The binder in this run covers a surface formed by a short stretch of helix, the neighbouring loops and the start of a strand. That surface belongs to a DUF4440 domain-containing protein from an Actinomycetes bacterium, and the binder is a nanobody. All structures and all changes in binding here come from computation, not experiment.

Target sequence: MISKLEVQKAAAEIVAAFGSHNSDQYFSAFDPQATFIFHNTNTVLRNRFEYEKLWKVWESEGFHVISCESTQPLIQIISSEVAIFTHHVATQSTFGFGSTVTQERETIIFRLVNQKLLGIHEHLSLNPNFLS

Starting nanobody: DVQLVESGGGSVQAGGSLRLSCAASGRGTKVNAMAWFRQAPGKEREFVVAIGLRSGFTSYADSVKGRFTISVDNAKDTVYLQMNSLKPEDTAVYYCAAYVLSLDTGEYSNYWGLGTQVTVSS

Here is the predicted structure of the unmutated complex.
Amino acid sequence: MISKLEVQKAAAEIVAAFGSHNSDQYFSAFDPQATFIFHNTNTVLRNRFEYEKLWKVWESEGFHVISCESTQPLIQIISSEVAIFTHHVATQSTFGFGSTVTQERETIIFRLVNQKLLGIHEHLSLNPNFLS
Amino acid sequence: DVQLVESGGGSVQAGGSLRLSCAASGRGTKVNAMAWFRQAPGKEREFVVAIGLRSGFTSYADSVKGRFTISVDNAKDTVYLQMNSLKPEDTAVYYCAAYVLSLDTGEYSNYWGLGTQVTVSS
């Protein structure tokens, strides 16, 4: 049985790994068959490997995450094995030149797999309060 | 070595539009990303926008979101900056920058253009 505290801990580990640009730890938090929707890609990433490939392309373009702040978490326990996590994120990143902060809203669907919570889907959208 | 040539600067009244371009050239290199920076008199150079040439991923400074749009012509190794709804505070020298892979050494380097002046009068 999963708890809100366990979901909160799993989400915090993702935020920390992403915020420190720890690619191995970040991607290990997702199921190999996880799917991803980002506002800056034109297709659904159909598995973790597709996202890992895109990440490597971004790195070759000078991409690096400097920090990630998570606020306003909301956790819904759907079943003994599934939970929905939403939050606002402020990501400071660079494209090799200088840094910007992107303000986003993120949904992560977690599933318990072999006693570990793994992300199975991520949806990331721009935060409308910061759109010009 | 990579050469960056900016063009399209000029003067316009507030609310107007300008389109900047930056052409990159160089043998034995691969331009992986390009960016625009600007520097107003008495201020430090500030980031405006970047684009990954392999991914198409873009990142905009908050001050220009919704008004400026970067685009790329990969066939010409040229990026464009469409600047709409210009304000007097957009007055600056605009610099093109490129994140470049040397095919000979495998090393990444940043290159900068000489800049183009944009003046927005009220």

Residues are numbered sequentially along each chain, not by an antibody scheme. Each step makes substitutions in the parent, the best design so far, and is compared with it.

## Step 1: M34L/G52L

Binder M34 in CDR1 only grazes target F97, and G52 in CDR2 only grazes target E61. What happens when both become leucine?

Result: The pair is predicted to weaken binding greatly, and no reliable pose emerges. Leucine may crowd the space around glycine, but either substitution could be responsible.

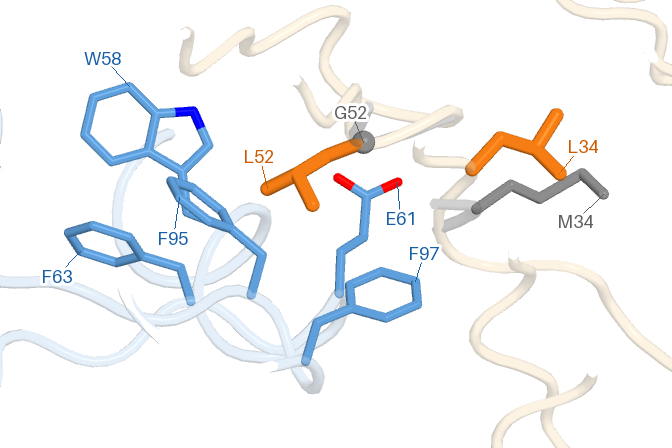
M34L/G52L near target E61, F95 and F97, with old side chains gray, new ones orange and target residues blue. In every panel, a dashed line is a polar contact in that particular model; some don't hold up in repeat predictions, and the text doesn't count them.

## Step 2: N32M/G52P

Binder N32 in CDR1 hydrogen-bonds to the backbone of target S60 and rests against E61, which G52 brushes. How do methionine and proline compare?

Result: Together they are predicted to weaken binding. M32 touches S60 without the hydrogen bond. P52 meets E61 and F95, but binder A33 and L53 lose their contacts with E61. The added nonpolar contact probably fails to repay these losses.

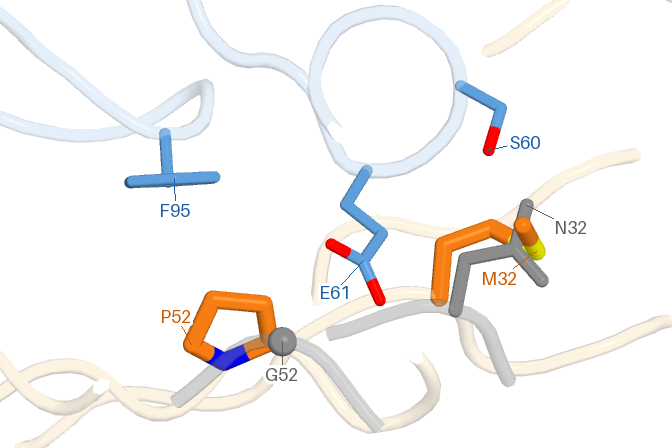
N32M/G52P with target S60, E61 and F95.

## Step 3: L53F/F57Y

In CDR2, the backbone of L53 hydrogen-bonds to target E61, while F57 lies against target N40 and F95. What do two larger side chains do?

Result: Predicted binding is essentially unchanged, and the parent stays. Both new residues keep the old contacts, perhaps because position 53 binds through its backbone and tyrosine preserves the ring at 57.

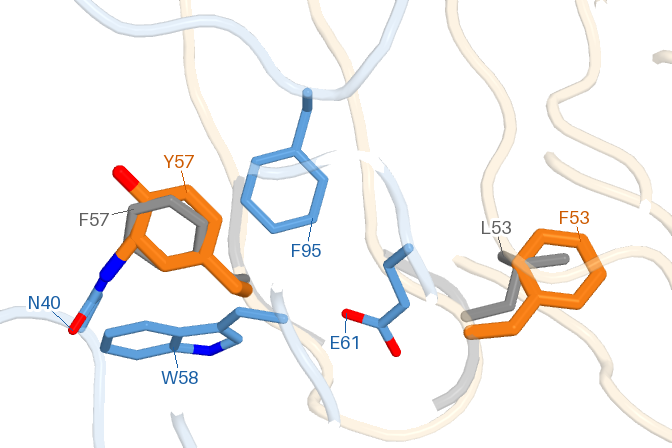
L53F/F57Y with target N40, W58, E61 and F95.

## Step 4: A33V/S55T

A33 in CDR1 sits against target E61 and F97. S55 in CDR2 hydrogen-bonds to E61 through both backbone and side chain. What follows from branching both residues?

Result: The change is predicted to weaken binding. T55 keeps both bonds and V33 adds target G96. However, binder F47 shifts from target T100 to F97 and G98, and binder N110 loses its bond to G96, suggesting that the extra bulk displaces the target loop.

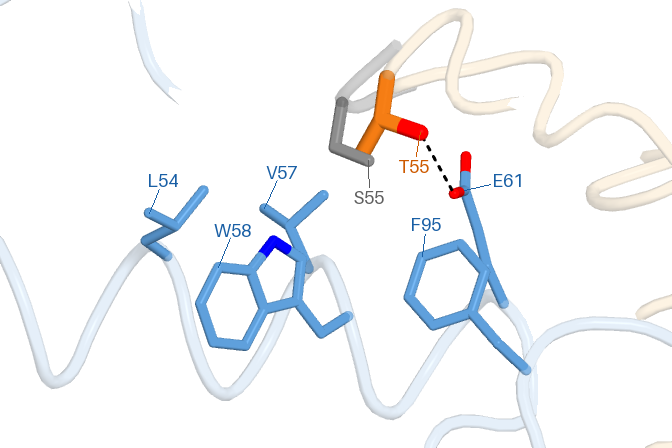
S55T with target V57, W58 and E61.

## Step 5: S55N/F57I

Binder S55 bonds to target E61, and F57 contacts target N40 and F95. How do asparagine and isoleucine fare in their places?

Result: A large weakening of binding is predicted, with no dependable pose to inspect. Asparagine may not reproduce serine's short hydrogen bond, or branched isoleucine may fit poorly; the step cannot separate them.

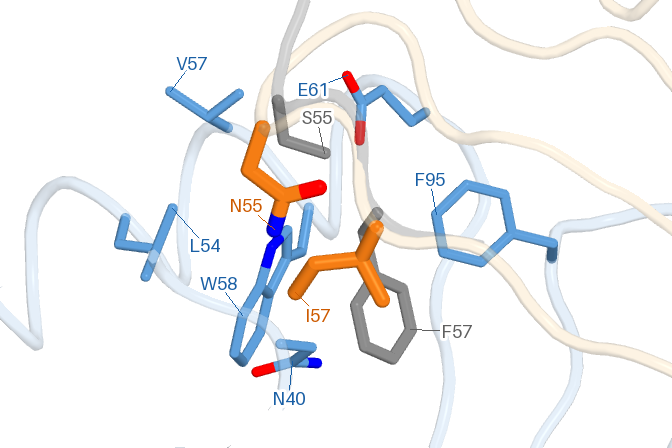
S55N/F57I laid onto the parent's pose, with target N40, W58, E61 and F95.

## Step 6: A33R/S55W

Binder A33 and S55 both touch the acidic target E61. What if they become a positively charged arginine and a broad tryptophan?

Result: This pair is predicted to weaken binding. R33 forms a salt bridge with E61, but W55 loses serine's bonds to it and leans on target V57. Binder L53 and R54 also lose hydrogen bonds, and F47 leaves target T100. One salt bridge apparently cannot replace that network.

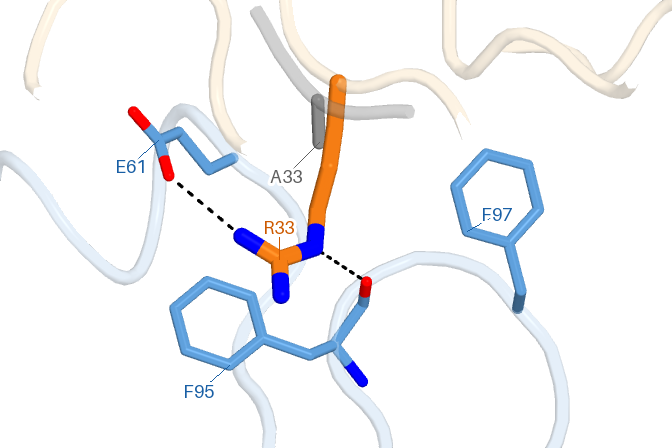
A33R with target E61, F95 and F97.

## Step 7: L53P

Binder L53 reaches target E61 through a backbone hydrogen bond. What does proline do here?

Result: Proline is predicted to weaken binding sharply, and the complex cannot be placed with confidence. Its ring restricts the backbone and removes the amide hydrogen, which may distort CDR2 beside E61.

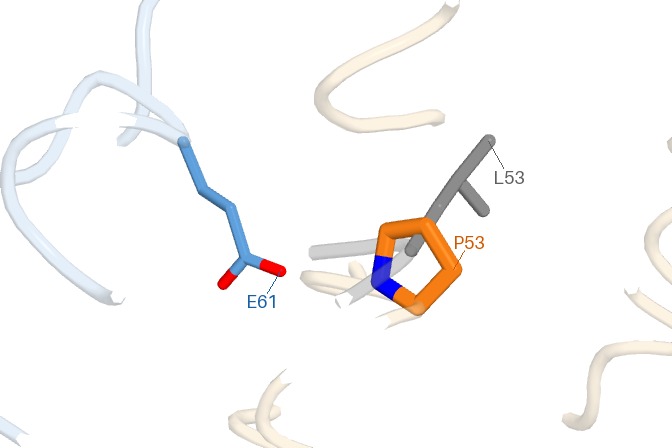
L53P with target E61.

## Step 8: F57Y

Binder F57 rests on target N40 and F95. What is the effect of tyrosine on its own?

Result: Binding is predicted to stay about level, so the parent is kept. Y57 retains both contacts and also reaches target W58. The hydroxyl seems tolerated but finds no hydrogen-bond partner on the target.

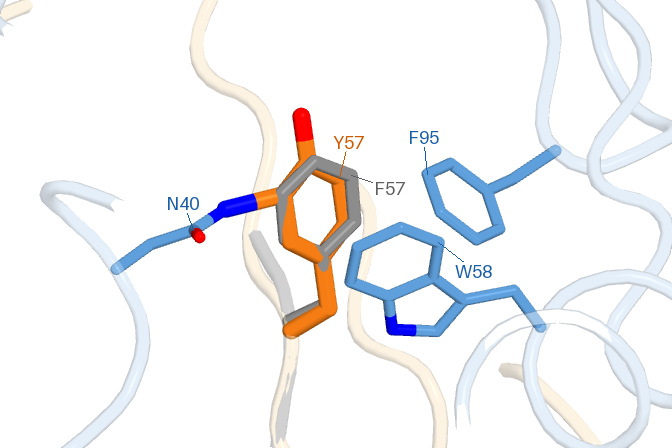
F57Y with target N40, W58 and F95.

## Step 9: F57M/N110H

Binder F57 touches target N40 and F95. N110 in CDR3 hydrogen-bonds to the backbone of target G96 and contacts F97. What do methionine and histidine bring?

Result: The pair is predicted to strengthen binding and becomes the parent. M57 trades N40 for W58 while keeping F95. H110 preserves the old contacts and adds packing on G96, and binder A50 now meets F97. Flexible methionine may settle well between aromatic rings, and histidine offers a flat face that still hydrogen-bonds, but neither can be credited alone.

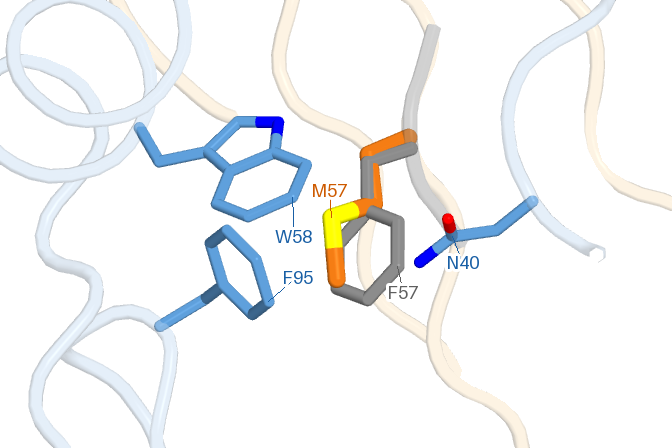
F57M with target N40, W58 and F95.

## Step 10: R54I

In the new parent, R54 in CDR2 lies against target V57, and its backbone bonds to E61. What happens when isoleucine replaces it?

Result: This substitution is predicted to strengthen binding and is carried forward. I54 keeps the backbone bond and packs against both V57 and E61, although binder L53 loses its own bond to E61. A compact hydrophobic side chain probably fits this helix surface better than a long charged one.

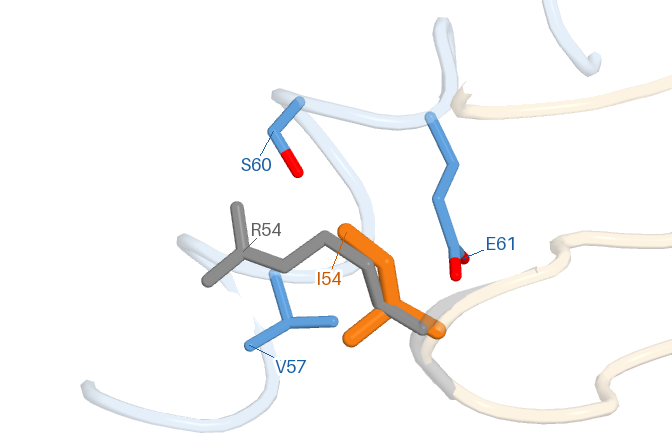
R54I with target V57, S60 and E61.

## Step 11: N32R/I54F

Binder N32 bonds to the target S60 backbone and touches S60 and E61, while I54 covers V57 and E61. How do the larger arginine and phenylalanine perform?

Result: Weaker binding is predicted. R32 adds a hydrogen bond to S60, but F54 retains only the backbone bond to E61. The lost packing may explain the decline, though arginine could contribute.

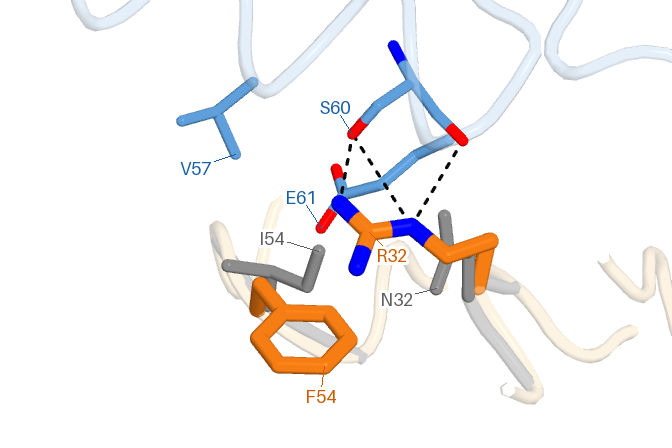
N32R/I54F with target V57, S60 and E61.

## Step 12: A35K/I54G

A35 in CDR1 touches target F97, and I54 rests on target V57 and E61. What comes of lysine at the first site and glycine at the second?

Result: The combination is predicted to weaken binding severely. K35 contacts F95 and bonds to its backbone, while F97 loses touch with binder positions 33, 35, 97 and 99. G54 keeps only its backbone bond. Lysine plausibly pushes F97 from its pocket, compounding the lost helix packing.

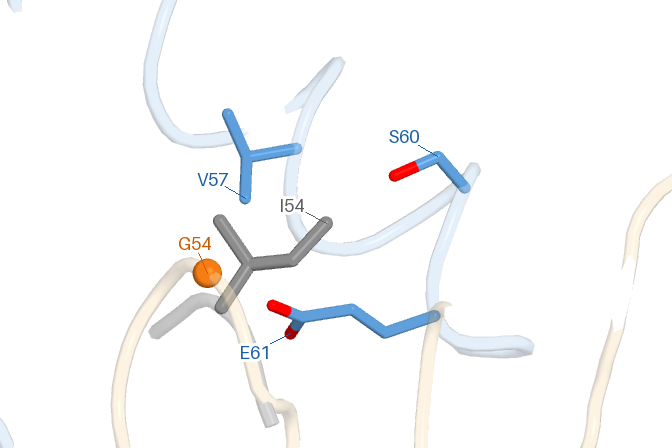
I54G with target V57, S60 and E61.

## Step 13: I54A

Binder I54 contacts target V57 and E61 and bonds to E61 through its backbone. What does trimming it to alanine do?

Result: Alanine is predicted to weaken binding. The backbone bond survives, but the packing on both residues disappears. This single substitution suggests that isoleucine's side chain itself contributes.

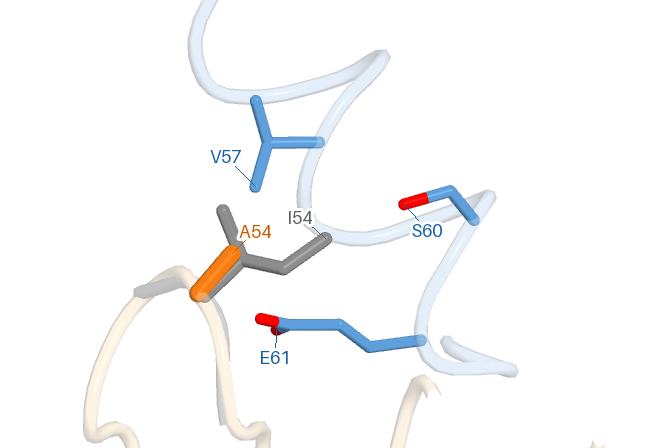
I54A with target V57, S60 and E61.

## Step 14: G52Y

Binder G52 makes only faint contact with target E61 and F95. How does tyrosine behave in that space?

Result: The prediction is that binding weakens. Y52 meets E61, F95 and F97 and bonds to the F95 backbone. Yet binder A33 loses E61, F47 loses T100 and A50 loses F95, so the ring probably wedges neighbouring contacts apart.

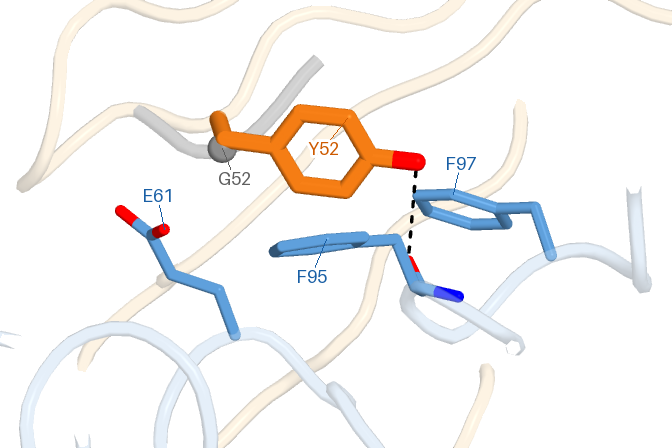
G52Y with target E61, F95 and F97.

## Step 15: A33L/S55R

Binder A33 now touches target E61, F95 and F97, and S55 hydrogen-bonds to E61. What do leucine and arginine do here?

Result: They are predicted to weaken binding drastically, leaving no trustworthy pose. Arginine could pair with glutamate in principle, but both sites may be too cramped. These positions are only ever changed alongside another, so their separate effects remain uncertain.

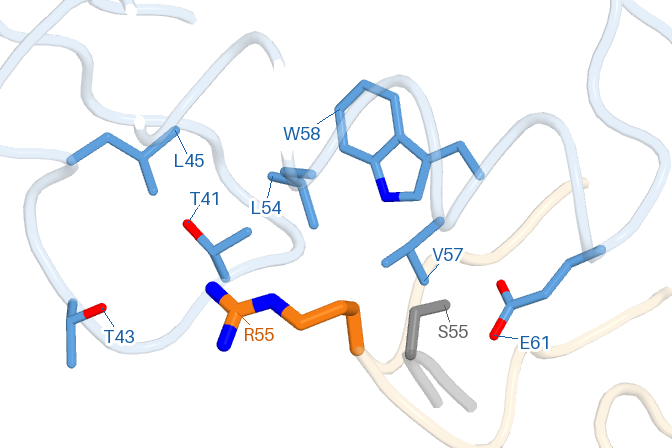
S55R with target V57, W58 and E61.

## What this target wants

The best design is the parent from step 10, carrying R54I/F57M/N110H. It is predicted to bind far more strongly than the start, with moderate confidence in the modelled interface.

Final nanobody: DVQLVESGGGSVQAGGSLRLSCAASGRGTKVNAMAWFRQAPGKEREFVVAIGLISGMTSYADSVKGRFTISVDNAKDTVYLQMNSLKPEDTAVYYCAAYVLSLDTGEYSHYWGLGTQVTVSS

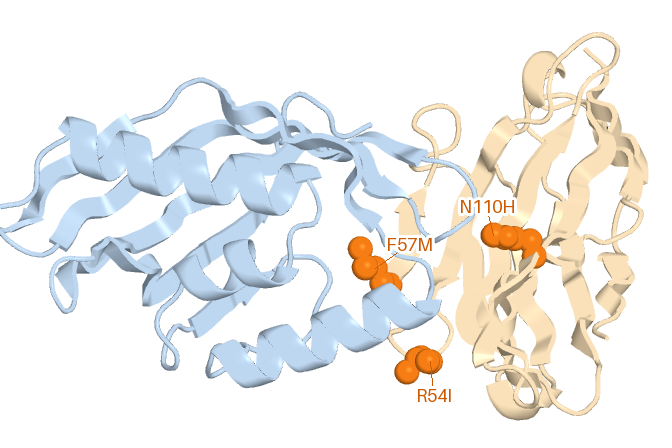
The final complex, with the target pale blue, the binder pale orange and the side chains that differ from the start as orange spheres.

The predictions favor an uncharged pocket for target F97, lined by small binder residues A33, A35 and A97 and aromatic F37, Y99 and H110. Around target S60 and E61, they favor keeping hydrogen bonds from binder N32, S55 and the backbone of position 54. Binder F47 and S59 contact target T100 in the strand.

Position 54 does best with a medium-sized, branched hydrophobic side chain against target V57 and E61. Flexible M57 against W58 and F95 is favored together with H110, which both packs on and bonds to G96.

The predictions argue against replacing G52, placing proline at 53 or shrinking I54. Larger residues at 33, 35 and 55 also fare poorly, though only in paired substitutions. A new salt bridge or hydrogen bond is not favored when existing contacts are lost with it.